Student: The binder covers a greasy patch fringed with acidic residues, on a metal-binding protein from Methanobrevibacter. The binder is a small helical protein of 83 residues. Here are the two chains we start from.
Target: MDNIDKVWDKLLKITNNLENMEAKIINIGTVETGMWTLLKCKYGCSNYGKSLGCPPYTPTADEMEKVLRCYDVGILLRTKDDMGTINKVVVDLEYFALDIEFFKAFALGAGRCKICERCNLSQCIHPKLHRPSMEACGIDVQTTAKNNGYNQMIGVENGEKFYYDYGLLLID
Starting binder: QTKEEKIERLKRKIIELIRQFKKAGSEEEKERLLFKIAYQLAKLARASGDNRYVYYPFGKDESVDELLDRLIKEYRSLIKEFQ

Predicted structure:
């Protein structure tokens, strides 16, 4: 059984056969970055400079573009209004992928880090659990999602609006 | 390995996986093969710069056979190139 088959089996196991989550294998070339995302973080988010998972401690968009050049394939995940599940799934999948020869696998989550009440800016005390979001690394999540057939960032269920939350596993 | 050699290798692997899919006896085997095909398609799209290969929305209502029919139609030219 190929290692990619094992990744598929793991994904199904940790998501209960994709019951409440969508997943796509994507060409990393479809991931868009933009320095403009920094403006939204710096002036639109109360966590700027307060978490190692936020700018200025995360890669810039230009740095992330260089990181993305090292990869061919990723898994783009989405779920409705559930950052916690996205972050858990993508981190679990990273560690599994590392164990089976995807030696540079790396998870990007959704939203700000919520592990600690106040972040230790000198050094993360949960480095195995903490992963930055795509947005915090300069990725244009909306354009990336649209490039991969996810045309809406907002859905409606039972008359209530919700936001899709996205995660990305960089595989190889 | 040259870019062209990598692309040709990926195309041959994808065609072999499609042949395996046609012979698959269970839905679980079919789904696993489609995941492997999607993986190789993403590599092919990356290597070629041709993003026509973004067709693998796992978790959608599309049946396994419908997805395969769509993939076969889109790979018709690739299949002819190996004849």
């Amino acid at each position: 059984m190929d290692n990619i088959d094992k990744v598929w089996d793991k994904l199904l196991k940790i998501t209960n056969n994709l019951e409440n989550m969508e997943a796509k294998i994507i060409n990393i070339g479809t991931v868009e970055t933009g320095m403009w995302t920094l403006l939204k973080c710096k002036y639109g988010c109360s966590n700027y400079g307060k978490s190692l998972g936020c700018p200025p401690y995360t890669p810039t968009a230009d740095e992330m573009e260089k990181v993305l050049r090292c990869y061919d394939v990723g898994i783009l995940l989405r779920t409705k209004d559930d950052m916690g599940t996205i972050n858990k799934v993508v981190v679990d999948l990273e560690y599994f992928a590392l164990d089976i020869e995807f030696f540079k696998a790396f998870a990007l989550g959704a939203g700000r880090c919520k592990i600690c009440e106040r972040c230790n800016l000198s050094q993360c005390i949960h480095p195995k659990l903490h992963r930055p979001s795509m947005e915090a690394c300069g990725i244009d999540v909306q354009t990336t999602a649209k490039n991969n057939g996810y045309n809406q960032m907002i859905g409606v269920e039972n008359g209530e609006k919700f936001y899709y939350d996205y995660g990305l596993l960089l595989i190889d | 390995q040259t870019k062209e050699e990598k692309i040709e290798r990926l195309k041959r692997k994808i065609i072999e996986l499609i042949r395996q899919f046609k012979k698959a006896g269970s839905e679980e085997e079919k789904e696993r093969l489609l995941f492997k095909i999607a993986y190789q398609l993403a590599k092919l799209a990356r290597a070629s710069g041709d993003n026509r290969y973004v067709y693998y929305p796992f978790g959608k209502d599309e049946s396994v056979d419908e997805l395969l029919d769509r993939l076969i139609k889109e790979y018709r030219s690739l299949i002819k190139e190996f004849q």
Which residues make up that surface?

Tutor: On the target, Ile4 and Trp8 from the first helix, with Ile25 and Val73 from neighboring strands, form the greasy part. Asp5, Asp9, Asp72 and Asp172 supply negative charge around it. The binder lays its second helix across this patch: Phe35 and Tyr39 meet the greasy residues, while Arg32, Lys36, Lys43 and Arg46 pair with the acids. Lys6 on helix 1 also reaches Asp72, and Phe58 in a later loop touches Trp8. Keep in mind that both the structures and the verdicts on binding come from computation; nobody has measured them.

Student: The first candidate carries Lys43→Phe and Arg46→Lys, both on helix 2. Does it enhance binding to the target?

Tutor: No, it is predicted to reduce binding, and by a lot, so the parent stays. In the parent, Lys43 lies against the target's Val73 and forms a salt bridge with Asp172. Arg46 pairs with Asp72 and hydrogen-bonds to the backbone of Leu68 and Tyr71. The model can't settle on a placement for the new pair, so there are no new contacts to read. Phe43 gives up a positive charge beside an acid, which may contribute, but the two substitutions can't be separated here.

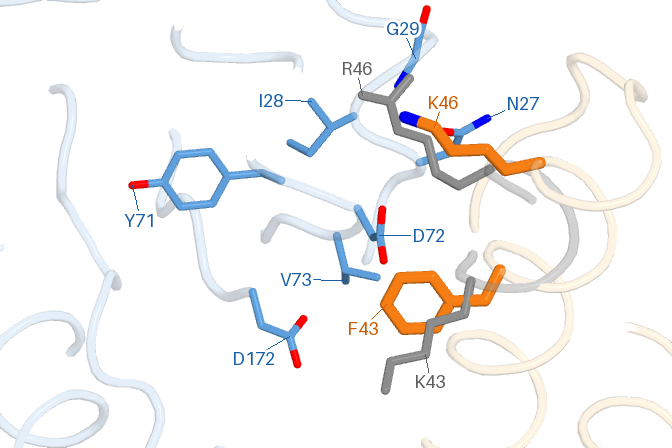
Close-up of Lys43→Phe and Arg46→Lys laid onto the earlier design's pose, with target residues Asn27, Gly29, Asp72, Val73 and Asp172. Each close-up shows one of several predicted models, with close polar atoms joined by dashes; the text follows the consensus of the predictions, so the two can differ.

Student: Next come Lys36→Arg and Lys43→Ala, again on helix 2. Should this candidate bind worse than the parent?

Tutor: Yes, much worse, according to the prediction, and it is set aside. Lys36 normally makes a salt bridge with the target's Asp5, and Lys43 does the same with Asp172. With both changed, the binder has no reliable modelled position. Arg36 keeps its positive charge while Ala43 loses one, so the missing charge at 43 is a plausible culprit, though not a proven one.

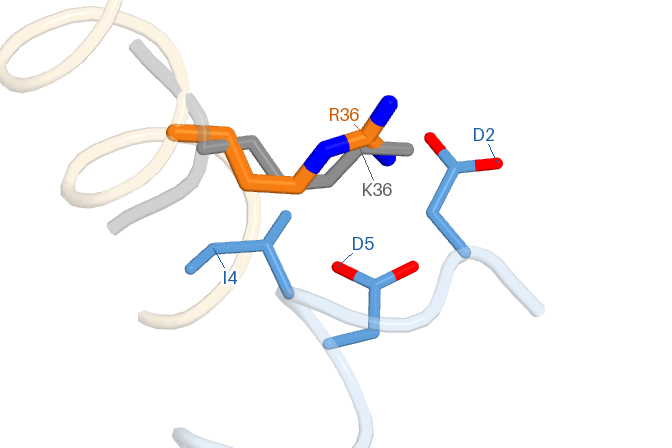
Close-up of Lys36→Arg laid onto the earlier design's pose, with target residues Asp2, Ile4 and Asp5.

Student: If we swap in Tyr39→Met and Ala45→Gln, does the binder hold on any differently?

Tutor: Yes, it is predicted to lose hold badly, so the parent is unchanged. Tyr39 sits mid-helix against the target's Ile4 and Val73 and hydrogen-bonds to Asp172. Ala45, further along, rests on Asn27. No trustworthy pose emerges for the variant. Methionine is greasy but has neither an aromatic ring nor a hydroxyl, and glutamine is bulkier than alanine; either could hurt.

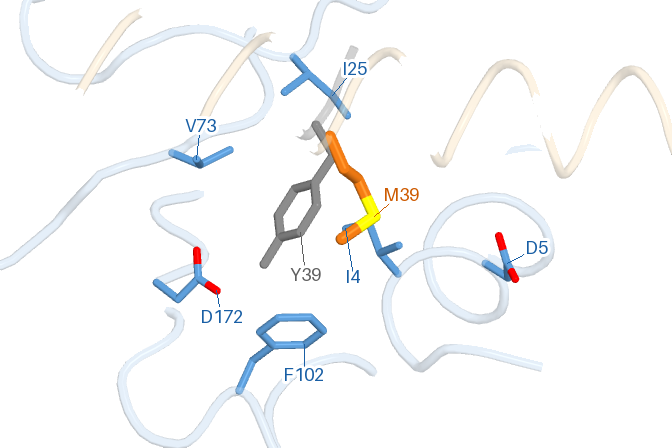
Close-up of Tyr39→Met laid onto the earlier design's pose, with target residues Ile4, Ile25, Val73, Phe102 and Asp172.

Student: Does binding survive Lys6→Gln on helix 1 together with Arg46→Tyr on helix 2?

Tutor: No, it is expected to weaken severely, and the candidate is dropped. Lys6 and Arg46 both form salt bridges with the target's Asp72 in the parent. Neither replacement carries a charge, so both pairings go at once, which probably matters. The interface itself can't be modelled with confidence.

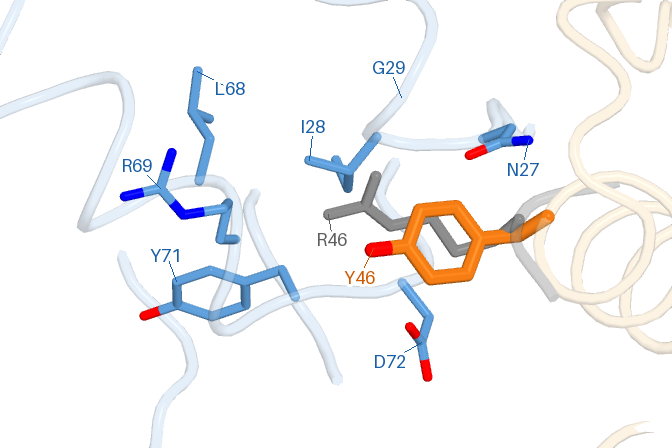
Close-up of Arg46→Tyr, with target residues Asn27, Gly29, Leu68, Tyr71 and Asp72.

Student: Now Gln40→His on helix 2 with Phe58→Val in the loop. Does this candidate enhance binding?

Tutor: Yes, it is predicted to bind better, a plain gain, and it becomes the parent. Gln40 had no steady contact with the target, and His40 only grazes Ile4. Val58 still rests on Trp8, as Phe58 did, but the backbone hydrogen bond from position 58 to Ala23 is missing in this model. Arg46 also loses its salt bridge with Asp72. These contacts don't explain the gain, and neither substitution can claim it alone.

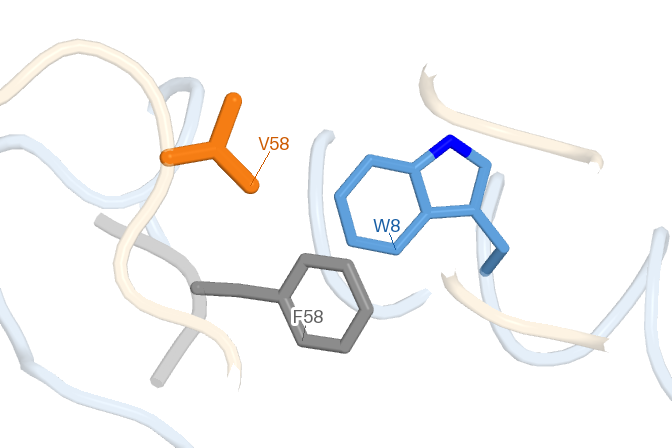
Close-up of Phe58→Val, with the old binder laid onto the new pose and target residue Trp8.

Student: On that new parent, we try Tyr39→Lys and Asp50→Pro. Should it bind worse?

Tutor: Yes, far worse than the parent, by the prediction, so neither change is kept. Tyr39 now touches the target's Ile4, Ile25, Val73 and Asp172, and keeps its hydrogen bond to Asp172. Asp50, in the loop after helix 2, uses its backbone to hydrogen-bond with Asn27. The variant's placement is too uncertain to interpret. Lysine could in principle pair with Asp172, but it would put a charge among greasy residues, and proline changes the very backbone that bonds to Asn27.

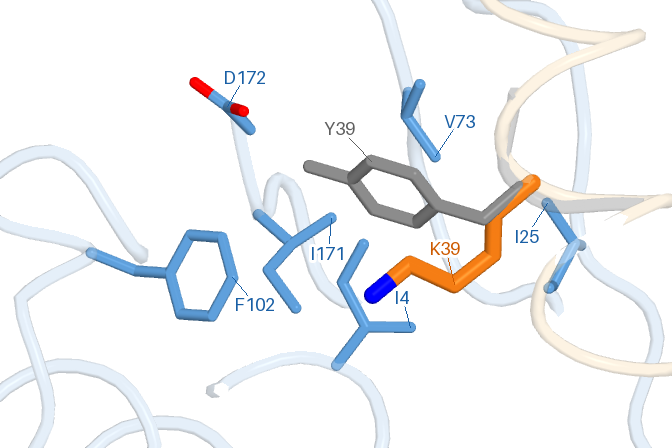
Close-up of Tyr39→Lys laid onto the earlier design's pose, with target residues Ile4, Ile25, Val73, Phe102 and Asp172.

Student: What about Tyr39→Glu with Tyr53→Thr? Does the binder hold on any differently?

Tutor: Yes, it is predicted to lose hold, again by a wide margin, and the parent stands. Glu39 would bring a negative charge close to the target's Asp172, where repulsion is likely. Tyr53, in the loop, lies against Asn148 and Gly149, and threonine is much smaller. The model finds no dependable pose, so how the blame divides is unknown.

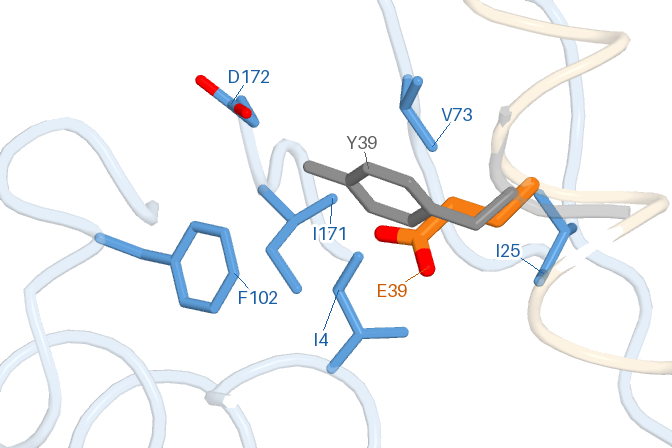
Close-up of Tyr39→Glu laid onto the earlier design's pose, with target residues Ile4, Ile25, Val73, Phe102 and Asp172.

Student: Does binding survive Arg32→Ala and Lys36→Arg, one helical turn apart?

Tutor: No, it is expected to weaken greatly, so both are discarded. This time the pose is readable. Arg32 had touched the target's Trp8 and formed a salt bridge with Asp9; Ala32 merely skims Asp5. Lys36 had bridged both Asp2 and Asp5, whereas Arg36 keeps only Asp5. The lost charge pairing probably costs binding, even though Ala42 gains a contact with Val73.

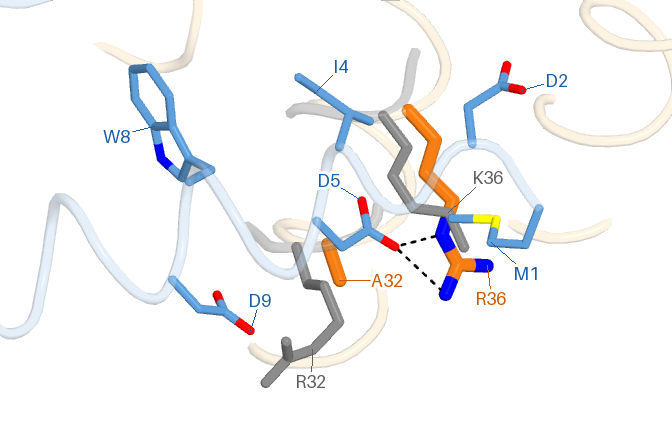
Close-up of Arg32→Ala and Lys36→Arg, with target residues Asp2, Ile4, Asp5, Trp8 and Asp9.

Student: Lys36→Arg returns, now with Lys43→Asp. Does this candidate enhance binding?

Tutor: No, it is predicted to reduce binding sharply, and the parent remains. Lys43 now bridges both Asp72 and Asp172 on the target. Aspartate there would set negative against negative, a likely source of trouble. The complex has no confident modelled arrangement, and Arg36 may add to the damage.

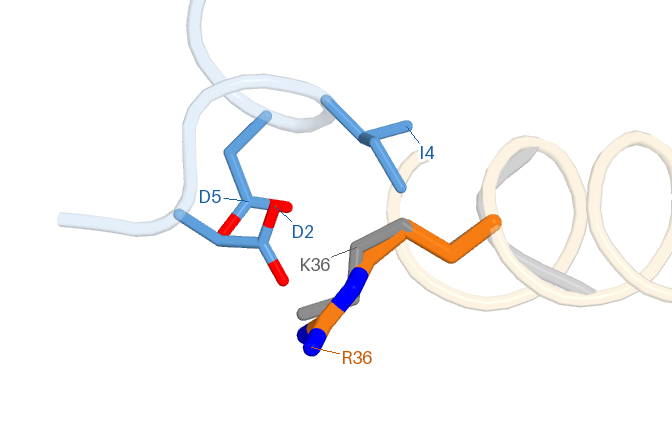
Close-up of Lys36→Arg laid onto the earlier design's pose, with target residues Asp2, Ile4 and Asp5.

Student: Should Lys6→Met with Tyr55→Arg, a loop change, bind worse than the parent?

Tutor: Yes, worse by the prediction, though the drop is smaller than the earlier ones. It isn't carried forward. Met6 can't keep the salt bridge Lys6 made with the target's Asp72. Tyr55 had lightly touched Lys24 and Ile25; Arg55 has no steady contact, perhaps partly because Lys24 is also positive. Arg46 regains a salt bridge with Asp72, but loses contact with Ile28 and Gly29.

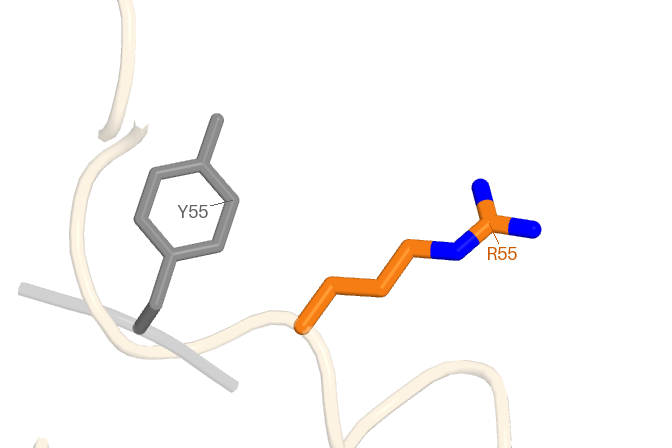
Close-up of Tyr55→Arg, with the old binder laid onto the new pose; no target residue is close enough to be drawn.

Student: If we swap in Ala42→Ser and Tyr55→Leu, is the hold any different?

Tutor: Yes, much of it is predicted to be lost, and the parent is kept. Ala42 sits on helix 2, with light contacts to the target's Ile25, Ile26, Asn27, Asp72 and Val73. Serine is only slightly larger but polar, which may suit that mostly greasy spot less well. Leu55 loses the aromatic ring. With no reliable pose, the contacts can't say which matters more.

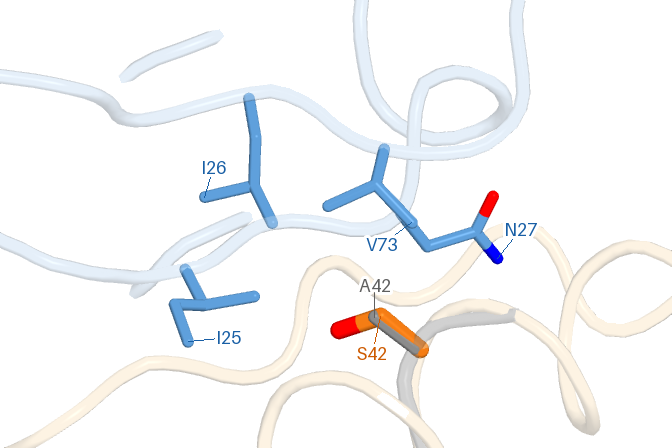
Close-up of Ala42→Ser laid onto the earlier design's pose, with target residues Ile25, Ile26, Asn27 and Val73.

Student: Does binding survive Arg46→Asp and Arg52→Gln?

Tutor: No, it is expected to weaken drastically, so the parent stays put. Arg46 lies along the target's Asn27, Ile28, Gly29 and Asp72 and hydrogen-bonds to the backbone of Leu68 and Tyr71. Asp46 would face Asp72 with a like charge, a probable penalty. Arg52, in the loop, only brushes Asn27 and Thr30. The model gives no firm placement for the pair.

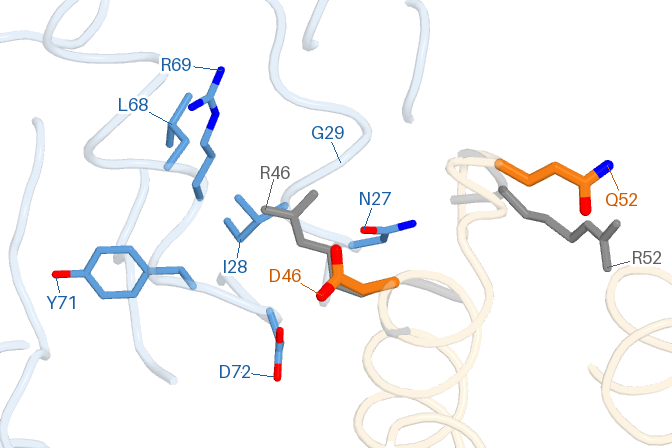
Close-up of Arg46→Asp and Arg52→Gln laid onto the earlier design's pose, with target residues Asn27, Gly29, Leu68, Tyr71 and Asp72.

Student: Then Tyr39→Phe with Gly59→Lys in the loop. Does it enhance binding?

Tutor: Yes, a plain improvement is predicted, and this candidate becomes the parent. Phe39 gives up the hydrogen bond to the target's Asp172 but keeps its neighbors Ile4, Ile25 and Val73, and adds Phe102. Gly59 had no steady contact; the side chain of Lys59 hydrogen-bonds to the backbone of Thr15 and Glu19. A greasy ring in a greasy site and a new polar reach both look helpful, but their shares are unknown.

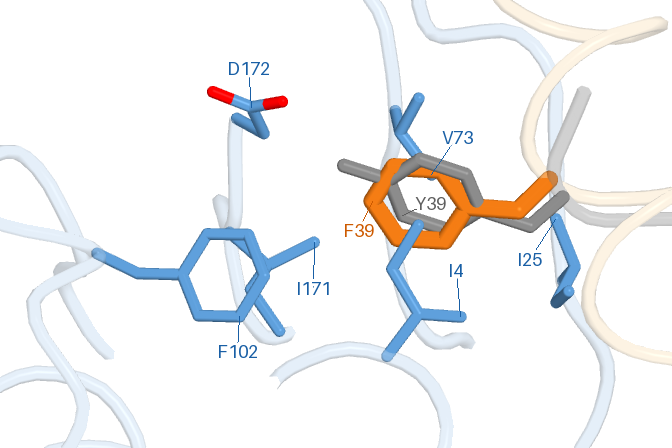
Close-up of Tyr39→Phe, with target residues Ile4, Ile25, Val73, Phe102 and Asp172.

Student: Arg46→Lys comes back, now with Lys60→Gln. Should it bind worse than this parent?

Tutor: No, about the same, as far as the prediction can tell, so the parent is retained. Lys46 loses the target's Ile28 and the backbone of Leu68, but keeps Gly29 and the backbone of Tyr71, and forms a salt bridge with Asp72. Keeping the positive charge likely helps it stand in for arginine. Lys60 had only skimmed Trp8, and Gln60 has no steady contact.

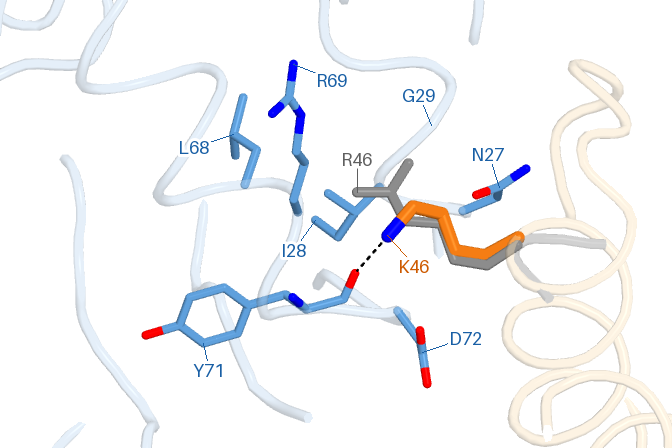
Close-up of Arg46→Lys, with target residues Asn27, Gly29, Leu68, Tyr71 and Asp72.

Student: And Arg46→Asn with Ala47→Val? Is the hold any different?

Tutor: Not really; predicted binding is about the same, and the parent is not replaced. Asn46 hydrogen-bonds to the target's Asp72 and to the backbone of Gly29 and Tyr71, so a neutral polar side chain seems able to serve here too. Val47 just grazes Asp72, where Ala47 had no steady contact.

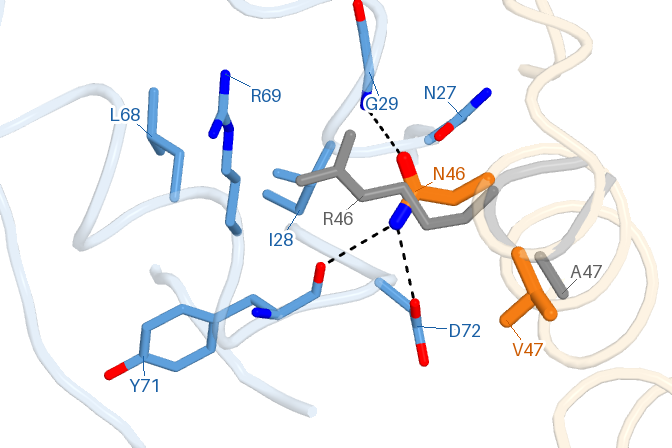
Close-up of Arg46→Asn and Ala47→Val, with target residues Asn27, Gly29, Leu68, Tyr71 and Asp72.

Student: Does binding survive Glu31→Asp and Phe35→Leu, both on helix 2?

Tutor: No, it is expected to weaken heavily, and the parent holds its place. Phe35 touches the target's Ile4, Val7, Trp8, Leu11 and Ile25; Leu35 keeps Trp8 and Ile25, adds Asp5 and loses the rest. Asp31, one carbon shorter than glutamate, no longer reaches Trp8. The smaller greasy contact at 35 is a likely factor, though the two changes came together.

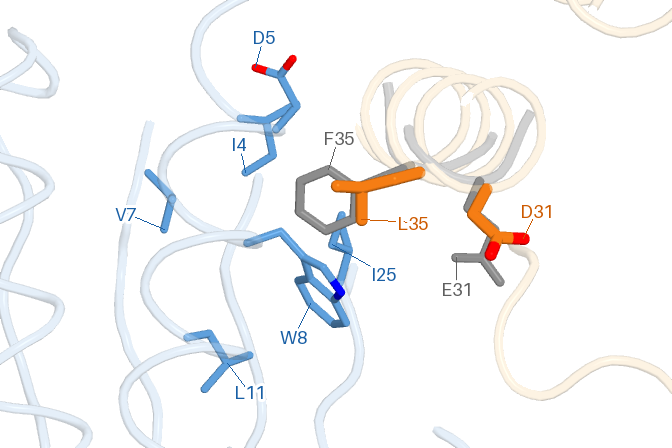
Close-up of Glu31→Asp and Phe35→Leu, with target residues Ile4, Val7, Trp8, Leu11 and Ile25.

Student: So which design finishes on top?

Tutor: The one with Gln40→His, Phe58→Val, Tyr39→Phe and Gly59→Lys. It is predicted to bind far better than the starting design.
Final binder: QTKEEKIERLKRKIIELIRQFKKAGSEEEKERLLFKIAFHLAKLARASGDNRYVYYPVKKDESVDELLDRLIKEYRSLIKEFQ

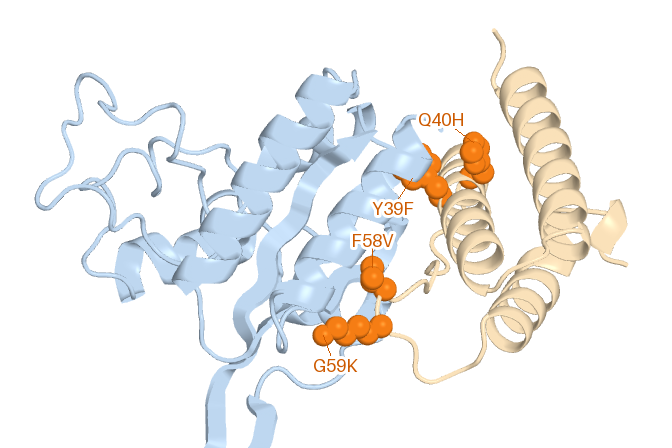
The whole final complex, with the target in pale blue, the binder in pale orange and the side chains that differ from the start as orange spheres.

Student: What does this target want from a binder, then?

Tutor: The predictions favor an aromatic, greasy center on helix 2. Phe35 and Phe39 fill it, against Ile4, Trp8, Ile25 and Val73 of the target. At 39, Met, Lys and Glu all came with large predicted losses, each beside a second change, while Phe came with a gain.

Around that center, they favor positive charge facing the target's acids: Lys6 toward Asp72, Arg32 toward Asp9, Lys36 toward Asp2 and Asp5, and Lys43 toward Asp172. Every candidate that changed one of these fared worse, always with a partner substitution, so the cost of each is uncertain. That includes Lys36→Arg, which keeps the charge.

Position 46 is more forgiving. Arg, Lys and Asn look interchangeable in the later parent, whereas Tyr and Asp appeared only in candidates that failed badly. It seems to need a polar side chain that can bond with Asp72 and nearby backbone, without a negative charge.

In the loop, Val58 against Trp8 and Lys59 reaching the backbone of Thr15 and Glu19 are both worth keeping, as are Tyr55 and small, nonpolar Ala42, with less certainty. What to avoid is negative charge near Asp72 and Asp172, and trimming the aromatic center.